The target is a MoaD/ThiS family protein from Caldalkalibacillus.

Target sequence: MHIYLRAYGHLEHYLQQGEYAGDDQQWVKLKTDSLSIKSIIRSLGIPDQEVCFLVRNGEFMDWDEQVQEGDRIELIPPIEGG

Starting antibody Fv, with the heavy chain (HC) and light chain (LC) each numbered sequentially: VH: QVQLQESGPGLVAPSQSLSITCTVSGFSLTNYAVNWVRQPPGKGLEWLGMISVSGSTYYNSALKSRLSISKDNSKSQVFLKMNSLHTDDTARYYCARVDAFFLAYWGQGTTLTVSS VL: DIVLTQSPASLSASVGETVTITCRASGNIKGVLAWYQQKQGKSPQLLVYYATLLADGVPSRFSGSGSGTQYSLKINSLQPDDFGSYYCQHKDNETGTFGGGTKLEIK

All the structures and outcomes here are model predictions, and none has been tested at the bench.

Round 1 is HC Y32F, in CDR-H1, where the tyrosine hydrogen bonds to target D24 and W27 and packs against W27. Introduce this substitution and what you get is a predicted decline in binding. The phenylalanine still lies against W27 and also touches target R72, but both hydrogen bonds are gone. HC N31 and S52 lose theirs to the target too. The hydroxyl probably anchors this loop in a way that a bare ring cannot.

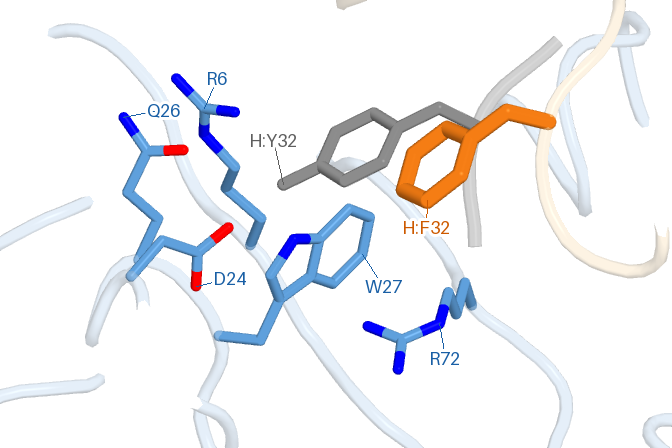
HC Y32F near target D24, W27 and R72, with the old side chain in gray, the new one in orange and target residues in blue. Throughout, dashed lines are the polar contacts of just the one model drawn; the text follows the consensus of the predictions, so the two can differ.

Round 2 tries HC V53K in CDR-H2, where valine packs against target N57. Following this change, the binder is expected to bind far less tightly. The model cannot settle on a reliable pose, so there are no new contacts to read. A long, positive side chain may fit poorly so near target R72, but that is a guess.

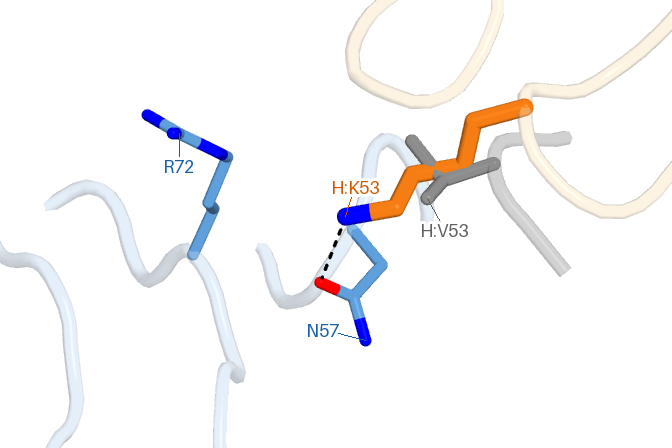
HC V53K with target N57 and R72.

Round 3 is LC Y50G, in CDR-L2. This tyrosine rests on a hydrophobic patch made of target F53, F60, I76 and I79. Predicted affinity comes out about flat, and the tyrosine stays. Glycine only grazes F53, and LC V32 loses target F60. However, HC A100 gains a backbone hydrogen bond to target Y8 and packing on I76, while HC V53 forms a backbone hydrogen bond with target N57. Those gains may offset the missing ring.

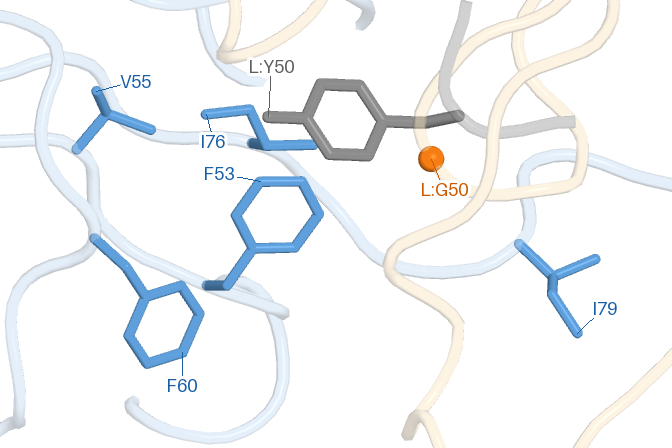
LC Y50G with target F53, F60, I76 and I79.

Round 4 takes the same tyrosine, on the same patch, and makes LC Y50F. What you get is an improvement in computed binding, so this becomes the best design so far. Phenylalanine keeps contact with F53, F60, I76 and I79, although HC S52 loses its hold on target E59. The tyrosine had no hydrogen bond to the target, so removing its hydroxyl probably spares the cost of putting a polar group against a greasy surface.

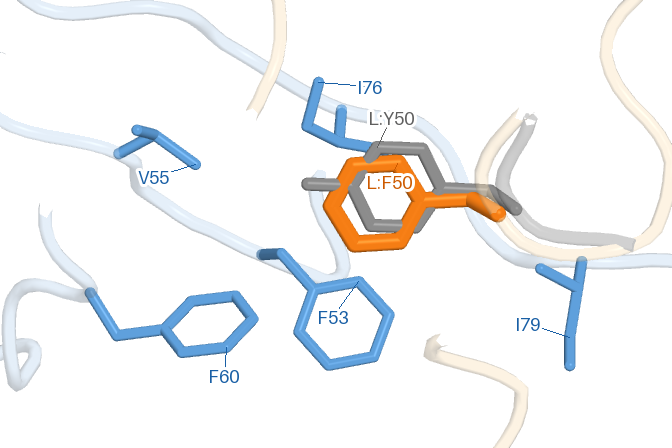
LC Y50F with target F53, F60, I76 and I79.

Round 5 tests HC Y32L on that new background, where the tyrosine both packs on and hydrogen bonds to target D24 and W27. The binder is now predicted to hold the target less tightly. Leucine makes no lasting contact, and HC D99 ends up near the like charge of target E74, as it also did with Y32F. Both results suggest that this position needs tyrosine's reach and polar tip.

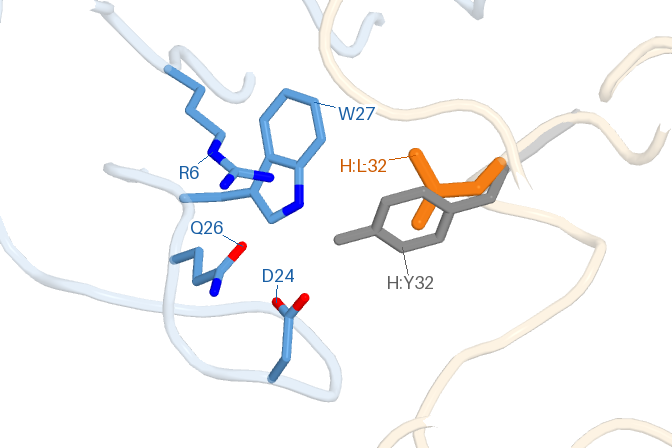
HC Y32L with target D24 and W27.

Round 6 is HC A100I, in CDR-H3. The alanine packs against target Y8, and its backbone hydrogen bonds to target E74. The affinity prediction goes down. Isoleucine keeps both contacts, but HC Y32 lets go of target D24, HC Y58 loses its hydrogen bond to target E59, and HC D99 comes close to E74. The extra bulk probably shifts the heavy chain enough to spoil polar contacts elsewhere.

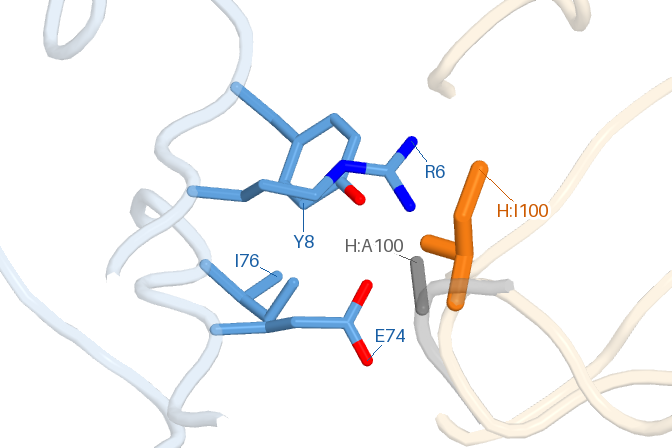
HC A100I with target Y8, E74 and I76.

Round 7 moves one residue along to HC F101I, where the phenylalanine packs on target V55, E59 and F60. Make this substitution and modelled binding improves, giving a new best design so far that carries it alongside LC Y50F. Isoleucine touches the same residues, and the only loss is HC Y32's packing on target D24. A compact, branched side chain may suit this surface better than a flat ring, though the contacts alone don't explain the gain.

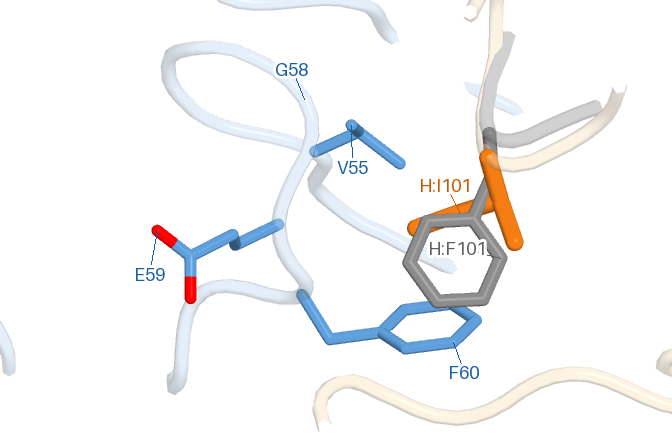
HC F101I with target V55, E59 and F60.

Round 8 tries LC L53R in CDR-L2, where leucine sits against target P77. Following this substitution, the binder should bind less tightly, according to the model. Arginine still packs on P77 and adds a hydrogen bond to the backbone of target P78. HC Y32 and Y58 gain some packing, but HC I101 loses target V55. The new bond may not repay that loss or the cost of partly burying a charge.

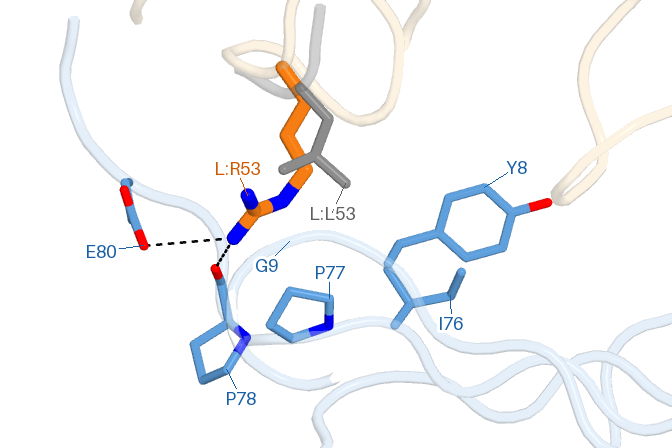
LC L53R with target P77 and P78.

Round 9 is LC F50G, replacing a ring that now packs on target F53, F60 and I76. Predicted affinity falls sharply. Glycine merely brushes target I79, and added contacts from HC S52 and Y58 to target E59 do not make up for it. Why was glycine tolerated in round 3? The comparison then was with the less favorable tyrosine, in a design that still had HC F101, and the compensating contacts seen there do not reappear. The cost of losing this ring seems to depend on the background.

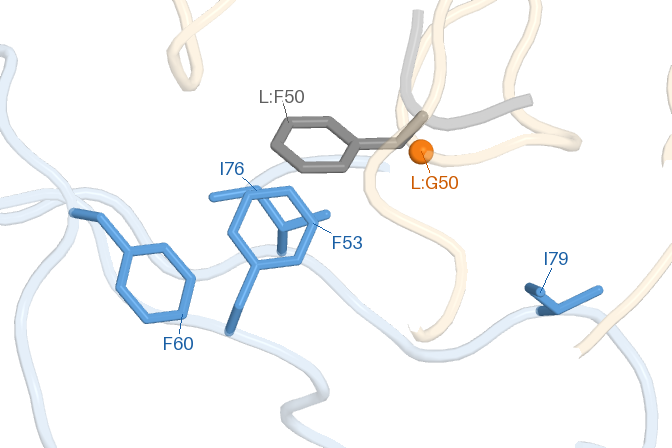
LC F50G with target F53, F60, I76 and I79.

Round 10 is LC Y49F, at a framework position just before CDR-L2 that packs against target Y8. Introduce it and the model gives you better binding, so it joins LC Y50F and HC F101I in the best design so far. Phenylalanine packs on Y8 too, and nothing changes elsewhere. The contacts give no direct explanation, but this may be another hydroxyl that was costly to bury without a partner on the target.

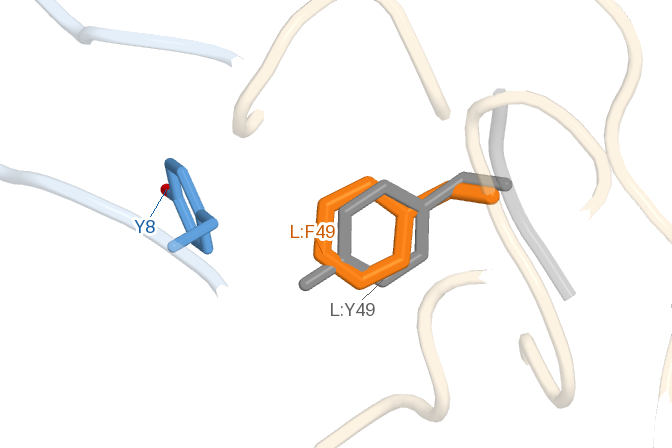
LC Y49F with target Y8.

Round 11 tests HC N31G in CDR-H1, where asparagine packs on target R72 and hydrogen bonds to it. The variant is expected to bind about as tightly as the best design so far, and is not carried forward. Glycine hardly reaches R72, so the original contact appears to be worth little. That would fit an exposed hydrogen bond that water can readily replace.

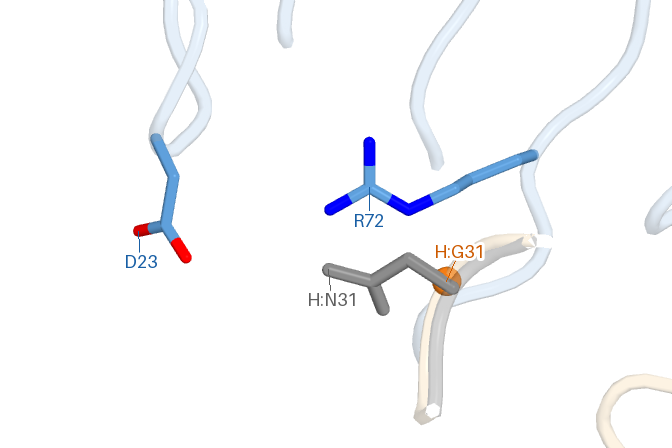
HC N31G with target D23 and R72.

Round 12 reverses a charge with HC R97D, at the base of CDR-H3. The arginine sits near the like charge of target R6 but also forms a salt bridge with target D24. The computed affinity drops. Aspartate finds no stable contact with the target, not even R6. HC Y32 and N31 lose their hydrogen bonds to target D24 and R72 respectively, and HC D99 comes near target E74. The salt bridge and the bonds around it probably outweigh any repulsion from R6.

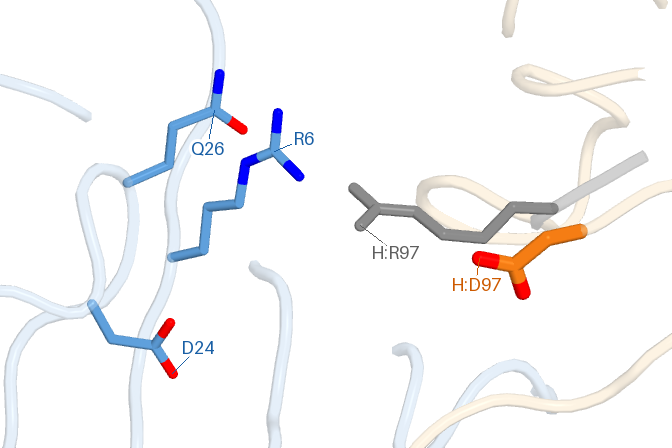
HC R97D with target R6 and D24.

Round 13 is HC S52H, in CDR-H2, where serine now only grazes target E59. Put it in and you get essentially no shift in predicted binding, so serine stays. Histidine does pack against E59, but covering a little more of a charged surface residue seems to earn nothing.

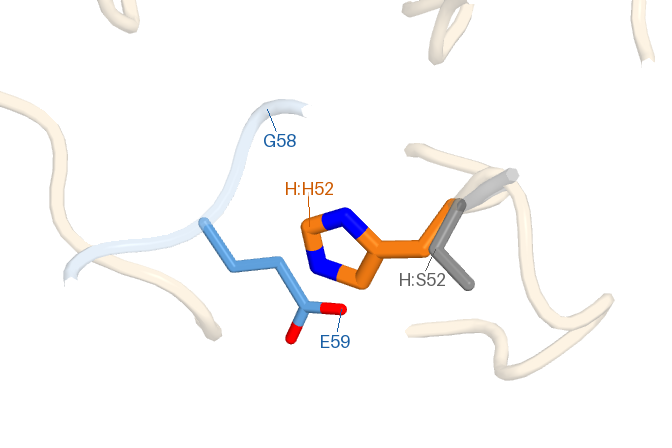
HC S52H with target G58 and E59.

Round 14 trims a side chain with HC I101V. The isoleucine packs on target V55, E59 and F60. After this change, the binder is modelled to bind about as tightly as before, and isoleucine is kept. Valine holds on to V55 and F60 while giving up E59, which suggests that the hydrophobic pair matters most and that either branched residue can cover it.

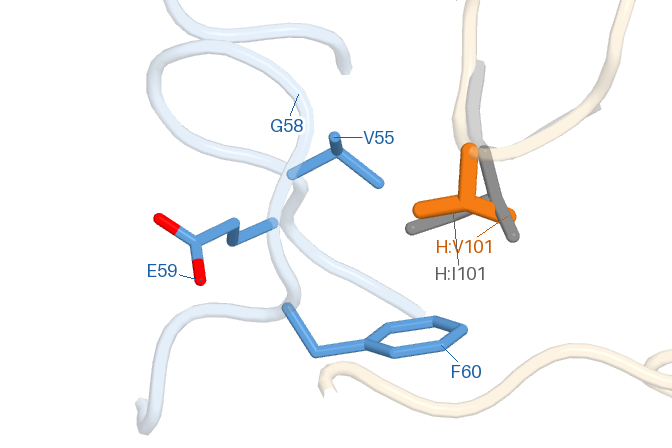
HC I101V with target V55, E59 and F60.

Round 15 tries LC G31A in CDR-L1, where glycine makes only glancing contact with target I79. The affinity prediction is about level, so the substitution is left out. The added methyl group packs on I79, but is probably too small an addition at the edge of the patch to count.

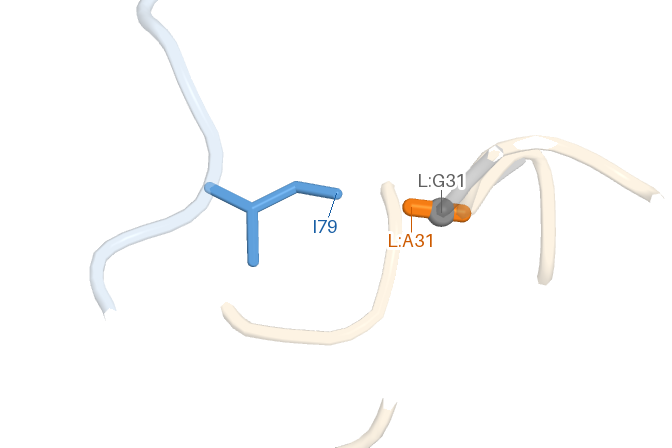
LC G31A with target I79.

Round 16 is LC T52R, in CDR-L2, where threonine lightly touches target I79 and E80. Introduce arginine and computed binding hardly moves, so threonine remains. The new side chain packs on I79 and hydrogen bonds to the backbone of target P78, with no salt bridge to E80. As in round 8, reaching that backbone brings no net gain, perhaps because pinning down a flexible side chain has its own cost.

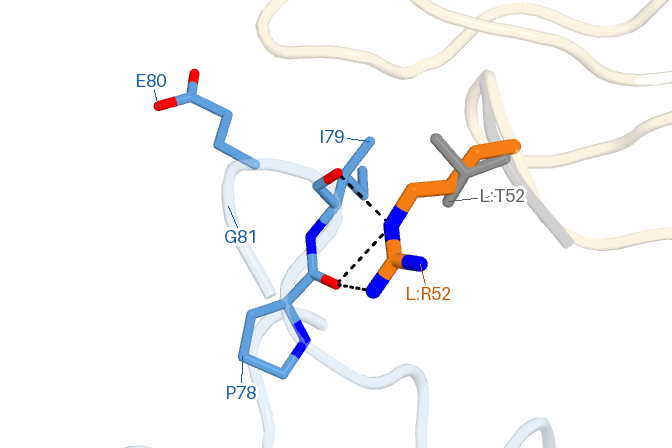
LC T52R with target P78, I79 and E80.

Round 17 tests LC F49M, replacing the ring that packs against target Y8. Following this substitution, the binder is predicted to bind less tightly. Methionine still touches Y8, but HC A100 no longer does, and HC I101 loses target E59. A rigid ring probably helps position CDR-H3 as well as contacting the target, and flexible methionine may do that less well.

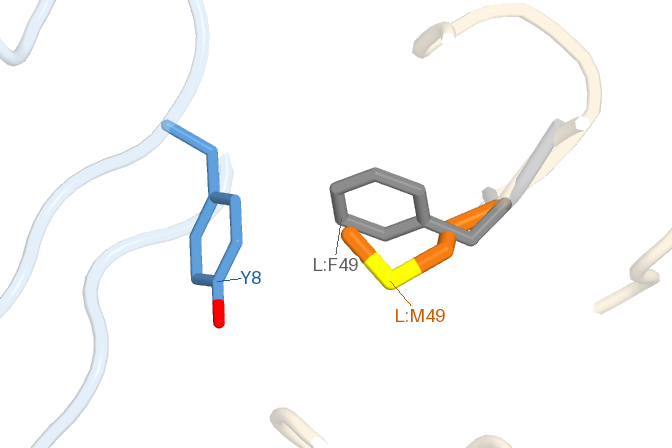
LC F49M with target Y8.

Round 18 is HC S52R, again replacing the serine that skims target E59. Predicted affinity stays roughly flat, and the substitution is not kept. Arginine packs on E59 and forms a salt bridge with it, while HC N31 gains a hydrogen bond to target D23. Such a charge pair may only repay the cost of shedding water, which fits the similar results for serine and histidine.

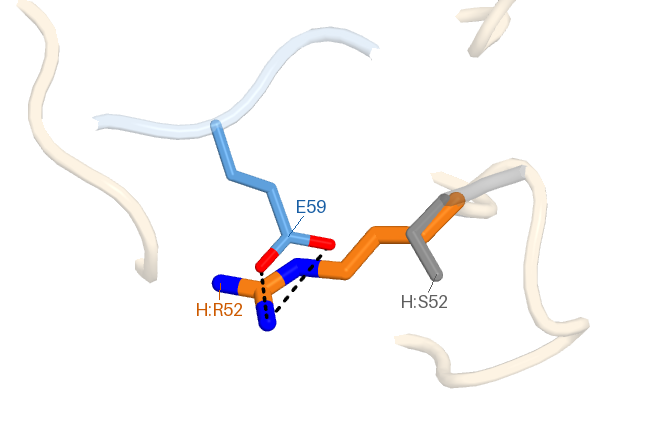
HC S52R with target E59.

The best design overall is the one from round 10, with HC F101I, LC Y49F and LC Y50F. It is predicted to bind far better than the starting Fv, with a confidently modelled interface.

Final sequence: VH: QVQLQESGPGLVAPSQSLSITCTVSGFSLTNYAVNWVRQPPGKGLEWLGMISVSGSTYYNSALKSRLSISKDNSKSQVFLKMNSLHTDDTARYYCARVDAIFLAYWGQGTTLTVSS VL: DIVLTQSPASLSASVGETVTITCRASGNIKGVLAWYQQKQGKSPQLLVFFATLLADGVPSRFSGSGSGTQYSLKINSLQPDDFGSYYCQHKDNETGTFGGGTKLEIK

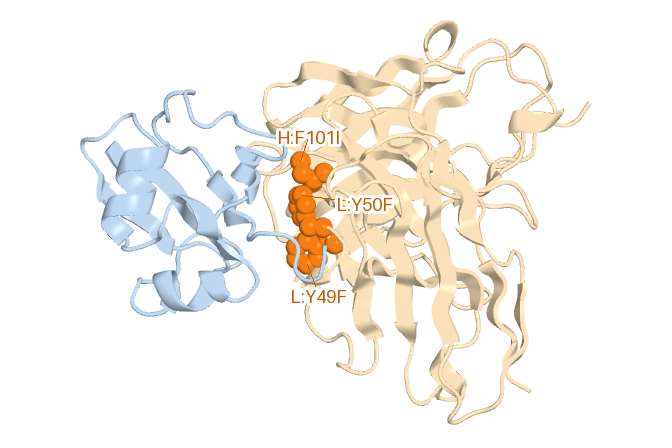
The whole final complex, with the target in pale blue, the binder in pale orange and the side chains that differ from the start as orange spheres.

So what does this target want? On its hydrophobic surfaces, the predictions favor nonpolar side chains of the right shape: phenylalanine at LC 50 against target F53, F60 and I76, phenylalanine at LC 49 against target Y8, and isoleucine or valine at HC 101 against target V55 and F60. On the polar side, they favor keeping HC Y32, hydroxyl included, for target D24 and W27, and HC R97 for its salt bridge to D24. They also favor leaving alanine at HC 100, valine at HC 53 and leucine at LC 53.

The predictions argue against lysine at HC 53 and against removing the LC 50 ring from the improved design, the two most damaging changes. Extra bulk at HC 100, aspartate at HC 97, arginine at LC 53 and methionine at LC 49 are also worth avoiding. Positions 31 and 52 on both chains tolerate the substitutions tried, but even a new hydrogen bond or salt bridge there brings no clear gain in predicted binding.